# Fitting a nanobody to a YlxR domain

A glutamate projects from a helix of the target, a YlxR domain-containing protein from Chloroflexota, toward the nanobody's CDR2 loop. There it meets both a backbone hydrogen bond and a nearby charge of its own sign.

Target sequence: MKARRSSKQDKIKHVARRTCIACRKIQDKQAMIRIVNTPDGRIEADPGGKKSGRGAYLCKDVGCWEEGLKGNRLEHSLKTGINRESKNNLFNWIKEYLGEI

Starting nanobody: EVQLLESGGGLVQAGDSLRLSCAASGRTFSSNMMGWFRQAPGKEREFVAAIGSGGDLIYYADSVKGRFTISRDNAKNTVYLQMNSLKPEDTAIYYCAAKEPGRYGPVSRPEAYDYWGQGTQVTVSS

Predicted structure:
Amino acid sequence: MKARRSSKQDKIKHVARRTCIACRKIQDKQAMIRIVNTPDGRIEADPGGKKSGRGAYLCKDVGCWEEGLKGNRLEHSLKTGINRESKNNLFNWIKEYLGEI
Amino acid sequence: EVQLLESGGGLVQAGDSLRLSCAASGRTFSSNMMGWFRQAPGKEREFVAAIGSGGDLIYYADSVKGRFTISRDNAKNTVYLQMNSLKPEDTAIYYCAAKEPGRYGPVSRPEAYDYWGQGTQVTVSS
Repeated sequence: MKARRSSKQDKIKHVARRTCIACRKIQDKQAMIRIVNTPDGRIEADPGGKKSGRGAYLCKDVGCWEEGLKGNRLEHSLKTGINRESKNNLFNWIKEYLGEI
Repeated sequence: EVQLLESGGGLVQAGDSLRLSCAASGRTFSSNMMGWFRQAPGKEREFVAAIGSGGDLIYYADSVKGRFTISRDNAKNTVYLQMNSLKPEDTAIYYCAAKEPGRYGPVSRPEAYDYWGQGTQVTVSS
């Protein structure tokens, strides 16, 4: 009776959604920046989403990065300690990414 | 929804100081980034200053650095703009603006802001 693909009915794009660790908004992951704890212990921005390691997400908004880099939210999400230099580098990264500097 | 009301504008002479206030009502003031913009007749609205929700993240337009200071008091739901050494070129309507967390965009762009006040006139005579 039926053995056809339903490709004509794929109207909804399947876009992964993520929660910002700062503002708690749930958005498409393309609207966010992934921050990764790499297997060798580096903490860095991963705008391509391709780096190996545990990740967390922040909106493309300097306010979310200001809030998300305070305290231990990012450390909890990434299951690692994060020193002040790494937090400063991350914050400068988003400012440059958005054209703030 | 946030409502913003600017005050403290007026007519002053070059070299004078003014302090603008922006009172916010509604929810979530303390989570918003706040900004000041200005618009002179026949010109586009231009960025003046912005301050992050925690008060640590501060931006100024080059034309006001060293003369203007933005601050906020989250307990009073108020943002301030202290304007010193005023010049005739500072003459404009000054607008307070609020940016919800997570909204895309540089803080210097009006399009990044969700809510706007009605403005307060500042006139600096020579």

All structures here are computed, and effects on binding are inferred from those models, not measured. Numbering is sequential along each chain, with no antibody scheme. Target residues are labelled as such, and all others belong to the binder. Each variant is built on and compared with the incumbent, the best design so far.

## CDR2 and CDR3 around the acidic residues

G54 lies at the edge of target E66 and K70, and binder E100 only grazes target D61. What does G54E/E100V do?

Prediction: Predicted binding is greatly reduced, and the complex has no reliable pose. A new acid may repel target E66, although the effect of E100V cannot be separated out.

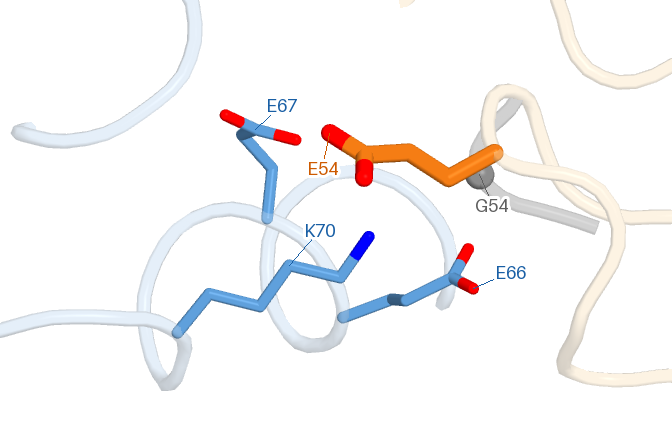
G54E laid onto the earlier pose, with the old residue in gray, the new side chain in orange and target E66, E67 and K70 in blue. Only one of the repeated predictions is pictured each time, with dashes for its possible hydrogen bonds; the description keeps to bonds found in a majority of the models.

L57 rests against target V62, E66 and F91, with a backbone hydrogen bond to that glutamate, while P106 skims target L98 and E100. How does L57N/P106F fare?

Prediction: Predicted affinity falls steeply, and the binder's placement becomes uncertain. Polar asparagine is probably a poor match for the valine and phenylalanine surface, though replacing the proline could also disturb CDR3.

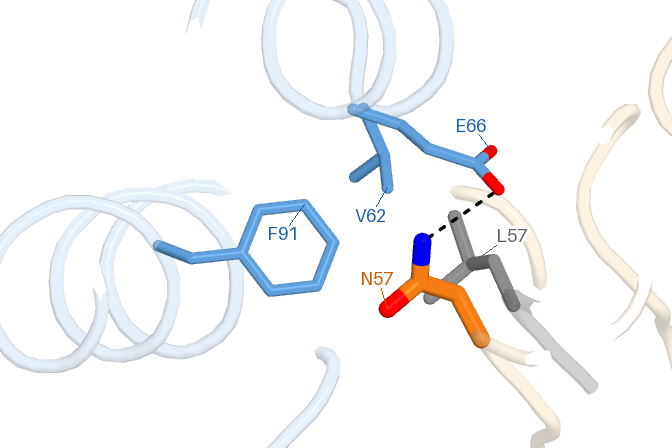
L57N beside target V62, E66 and F91.

Y104 lies against target K60 and L98, and P106 is at the fringe of target L98 and E100. What follows from Y104F/P106S?

Prediction: Predicted binding is essentially unchanged, so the incumbent stays. F104 keeps both contacts, and S106 hydrogen-bonds to target E100. The tyrosine hydroxyl seems dispensable, and the new bond brings no evident net gain.

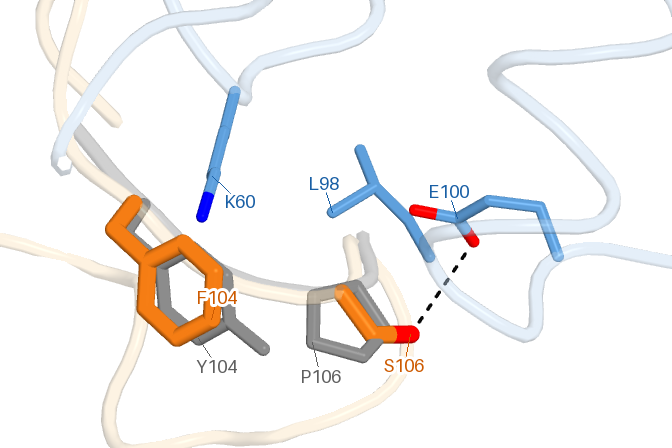
Y104F/P106S with target K60, L98 and E100.

G52 just reaches target E66, while L57 covers target V62, E66 and F91. What happens with G52N/L57D?

Prediction: Predicted binding is much weaker, with no dependable pose to inspect. Aspartate would put a negative charge against a nonpolar patch and beside target E66, and asparagine may crowd position 52.

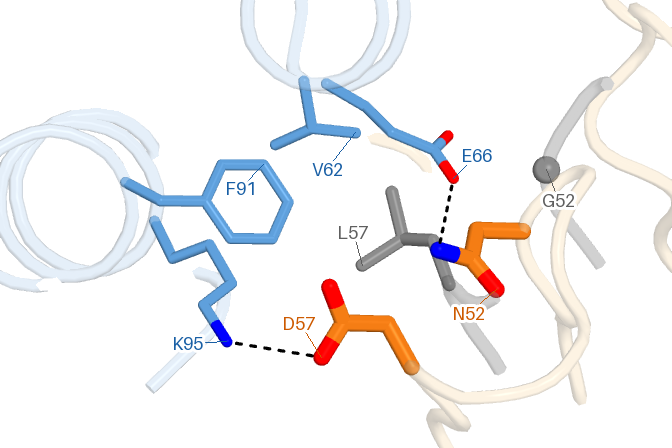
G52N/L57D with target V62, E66, F91 and K95.

G52 and G54 both brush target E66, and G54 also brushes target K70. What is the effect of G52H/G54K?

Prediction: Modelled affinity falls sharply, and no convincing arrangement emerges. Lysine might seem to suit a nearby glutamate, but the loop may need small residues here, or the backbone angles that glycine allows.

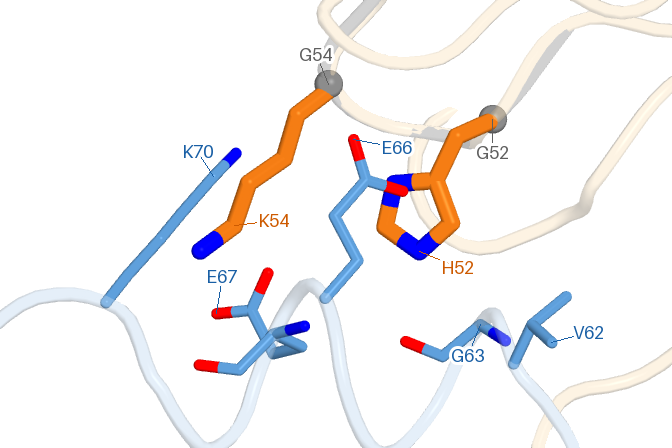
G52H/G54K laid onto the earlier pose, near target V62, G63, E66, E67 and K70.

The backbone of G102 hydrogen-bonds to target D61, while G54 makes only glancing contact with target E66 and K70. How does G54E/G102Q compare?

Prediction: Predicted binding is strongly reduced, and the pose is unresolved. Glutamine may hinder the close approach of CDR3 to target D61. However, both variants containing G54E lose heavily, so that substitution could be enough.

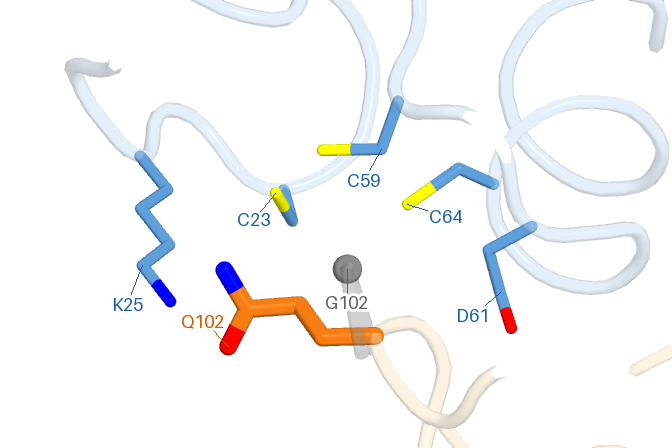
G102Q among target C23, K25, C59, D61 and C64.

G55 has little contact with target E66, and R103 little with target K25, K60 and D61. What comes of G55S/R103I?

Prediction: Predicted binding is weaker, and the model cannot place the binder with confidence. The sparse original contacts do not explain this, though losing a positive charge near target D61 might matter.

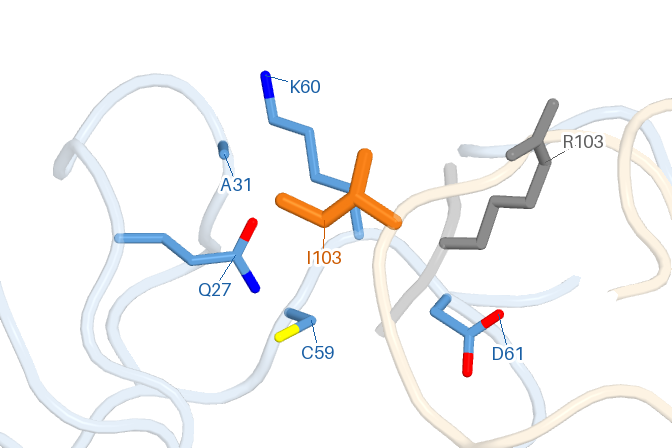
R103I with target Q27, A31, C59, K60 and D61.

G52 borders target E66, and G102 bonds through its backbone to target D61. Where does G52L/G102T lead?

Prediction: There is a large fall in predicted affinity, with no trustworthy pose. Both substitutions put a branched side chain where there was none, and either could distort its loop.

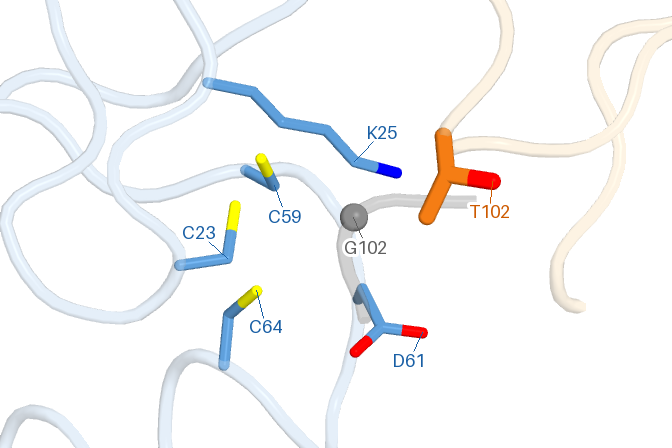
G102T among target C23, K25, C59, D61 and C64.

## CDR3 and its neighbours along the target's loops

V107 presses against target E100 and hydrogen-bonds to it through the backbone, while R103 lightly touches target K25, K60 and D61. What does R103T/V107Y do?

Prediction: Predicted binding is reduced. Both new residues keep the old contacts, but L57 loses its backbone bond to target E66. The bulky tyrosine or the missing charge may shift the binder enough to affect CDR2.

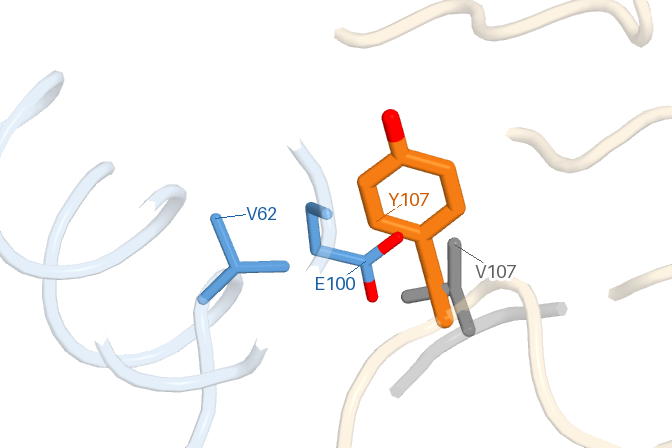
V107Y beside target V62 and E100.

S53 sits at the margin of target E66 and E67, and V107 holds target E100 by packing and a backbone bond. How does S53E/V107N fare?

Prediction: Computed binding is far weaker, and the binder has no well-defined position. A glutamate beside two target glutamates probably repels them, while asparagine may give up valine's nonpolar packing.

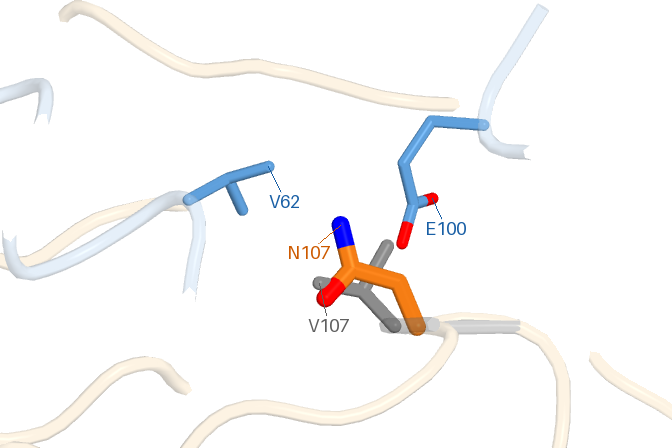
V107N laid onto the earlier pose, with target V62 and E100.

P101 makes a backbone hydrogen bond to target K25, and R103 grazes target K25, K60 and D61. What happens with P101L/R103K?

Prediction: Predicted binding is improved, and this variant becomes the incumbent. L101 keeps the backbone bond and nestles against target C23, G63, C64 and E67, while K103 stays peripheral. In CDR2, the backbones of S53 and G54 gain bonds to target E66 as L57 loses its own, and S53 also bonds to target E67. Leucine's added packing is a plausible cause, although it is not tested alone.

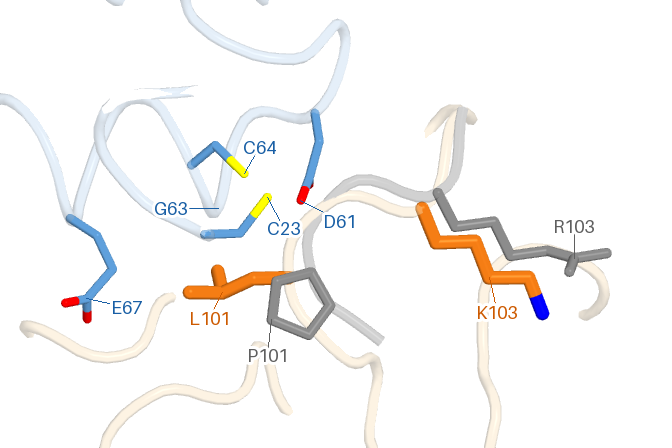
P101L/R103K with target C23, D61, G63, C64 and E67.

G55 now has a backbone bond to target E66, while L101 bonds to target K25 and contacts target C23, G63, C64 and E67. What follows from G55S/L101R?

Prediction: Predicted binding is about unchanged, and neither substitution is kept. R101 retains the backbone bond and forms a salt bridge with target E67, but leaves the two cysteines. S55 has no lasting contact, and a hydrogen bond from S53 switches from target E67 to E66. The gains and losses appear to cancel.

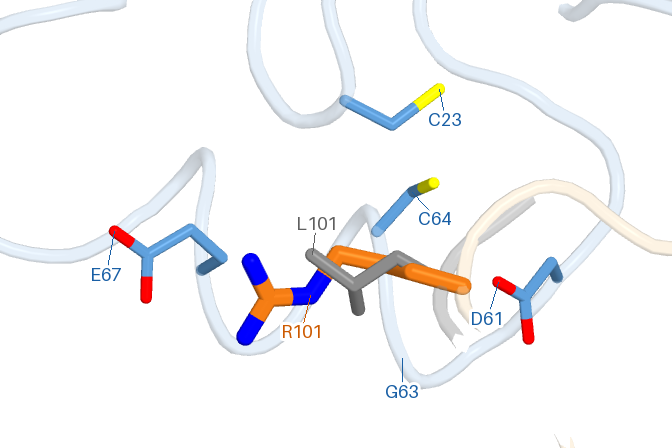
L101R with target C23, D61, G63, C64 and E67.

## The surface around target V62

M33 in CDR1 leans on target V62, and K103 skirts target K25, K60 and D61. What is the effect of M33I/K103Y?

Prediction: Predicted affinity falls a long way. I33 meets target G63 instead of V62, and Y103 reaches target A31. Meanwhile Y104 loses target L98, and V107 loses both its interactions with target E100. The new contacts seem to come at the price of moving CDR3 off the far end of the site.

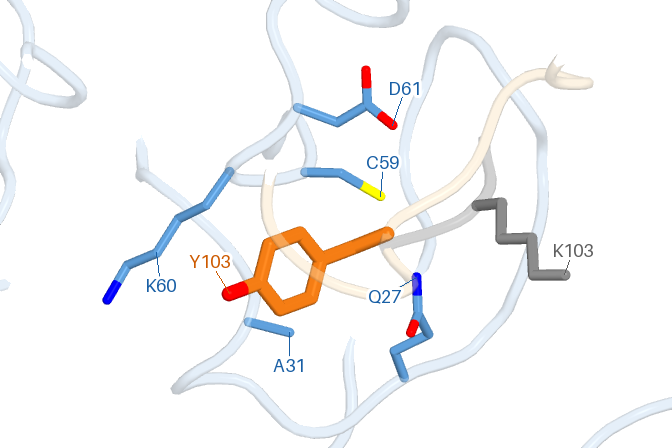
K103Y with the old binder laid onto the new pose, near target Q27, A31, C59, K60 and D61.

L57 contacts target V62, E66 and F91, while Y59 lies along target K95 and E100 and hydrogen-bonds to the latter. How does L57F/Y59W compare?

Prediction: The pair leaves predicted binding roughly unchanged, and the incumbent stands. F57 keeps target E66 and F91, while W59 abandons the tyrosine's partners and takes over target V62. The larger rings apparently redistribute the packing without adding to it.

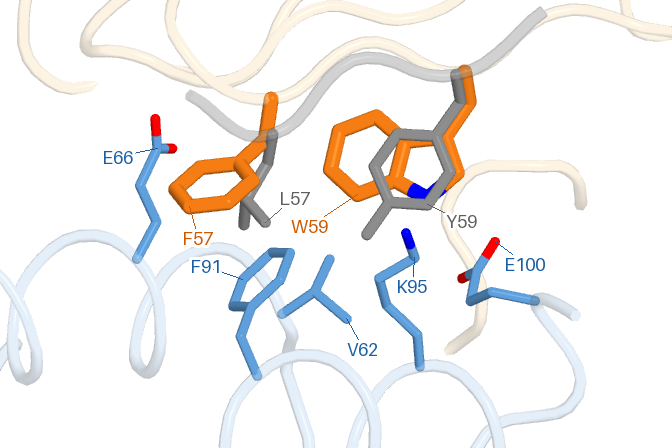
L57F/Y59W with target V62, E66, F91, K95 and E100.

Y59 touches target K95 and bonds to target E100, and Y104 rests on target K60 and L98. What comes of Y59I/Y104T?

Prediction: Predicted affinity rises, and both substitutions are carried forward. I59 packs against target E100, and T104 against target A31 and K60. G105 gains a backbone-to-backbone bond with target K60, V107 reaches target V62, and L57 recovers its bond to target E66, though P106 loses its packing with target E100. Smaller side chains may let the neighbouring backbone settle closer.

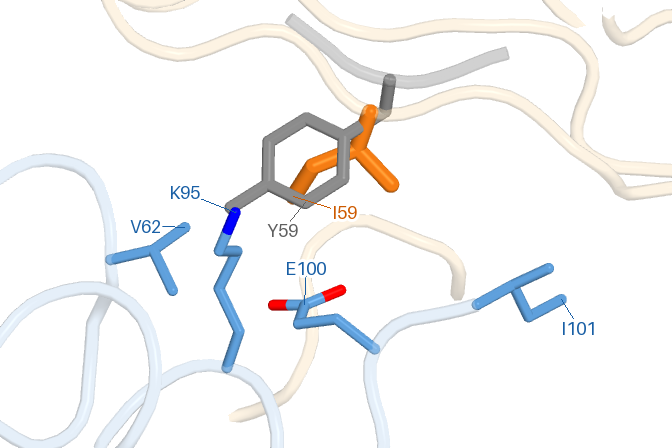
Y59I with target V62, K95, E100 and I101.

## The loops facing target E66 and E67

N32 has no persistent target contact, and G54 bonds to target E66 through its backbone. What does N32L/G54S do?

Prediction: Predicted binding is stronger, making this the new incumbent. S54 keeps the backbone bond, and both it and S53 add a hydrogen bond to target E66. L32 stays off the interface, and L101 loses contact with target C64. Serine may be small enough to fit where glutamate and lysine are not, though an indirect contribution from L32 remains possible.

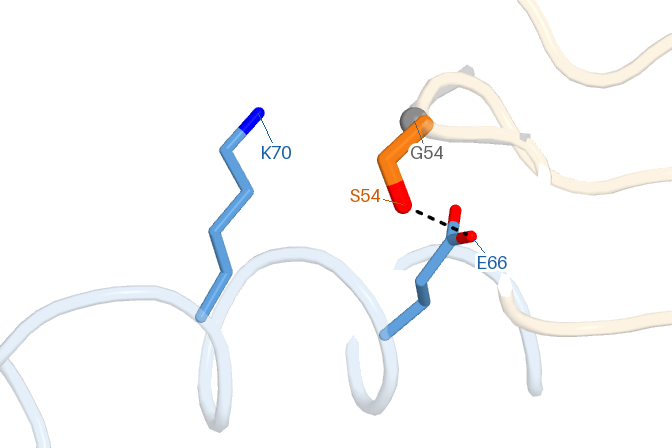
G54S beside target E66 and K70.

L101 bonds to target K25 and lies against target G63 and E67, while T104 contacts target A31 and K60. How does L101I/T104R fare?

Prediction: Modelled binding is reduced, so the incumbent is retained. I101 touches target C23, G63, C64 and E67 but lacks the backbone bond to target K25. R104 keeps the threonine's partners while bringing a positive charge near target K60. Either the lost bond or charge repulsion could outweigh the extra packing.

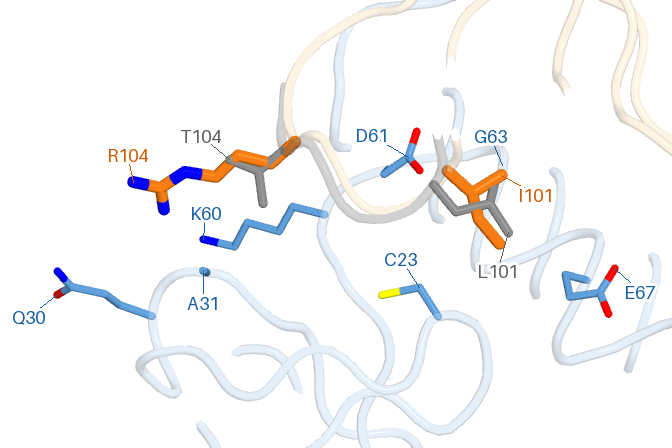
L101I/T104R with target C23, Q30, A31, K60, D61, G63 and E67.

## The whole interface

The best design carries N32L/G54S/Y59I/P101L/R103K/Y104T. Its predicted binding is much stronger than that of the starting nanobody, and its interface is modelled with moderate confidence.

Final sequence: EVQLLESGGGLVQAGDSLRLSCAASGRTFSSLMMGWFRQAPGKEREFVAAIGSSGDLIIYADSVKGRFTISRDNAKNTVYLQMNSLKPEDTAIYYCAAKELGKTGPVSRPEAYDYWGQGTQVTVSS

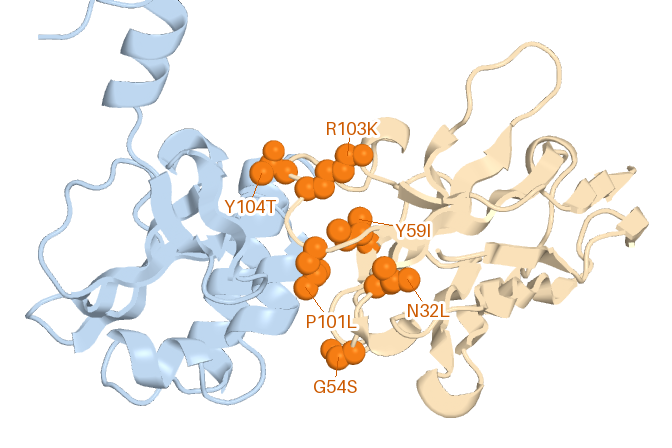
The final complex, with the target in pale blue, the binder in pale orange and the side chains that differ from the start as orange spheres.

Because every variant pairs two substitutions, preferences at single positions are inferences. The predictions favor a compact CDR2 that surrounds target E66 with backbone hydrogen bonds from positions 53 to 57, supported by serines at 53 and 54. They also favor nonpolar cover for target V62 and F91, supplied by M33, V107 and leucine at 57, where phenylalanine appears tolerated alongside W59. Isoleucine at 59 suits the surface of target K95 and E100.

In CDR3, the favored design holds target D61 through a salt bridge from K99 and the backbone of G102. Leucine at 101 adds packing while preserving the bond to target K25, and lysine keeps position 103 positive. A small threonine at 104 accompanies the G105 bond to target K60, while V107 and S108 secure target E100.

The predictions disfavor acids at 53, 54 and 57, polar replacements for L57, larger residues in place of G52 or G102, and uncharged residues at 103. Variants with tyrosine or asparagine at 107 also lose predicted affinity. Extra side-chain contact looks most useful when the backbone still holds target K25, E66 and E100.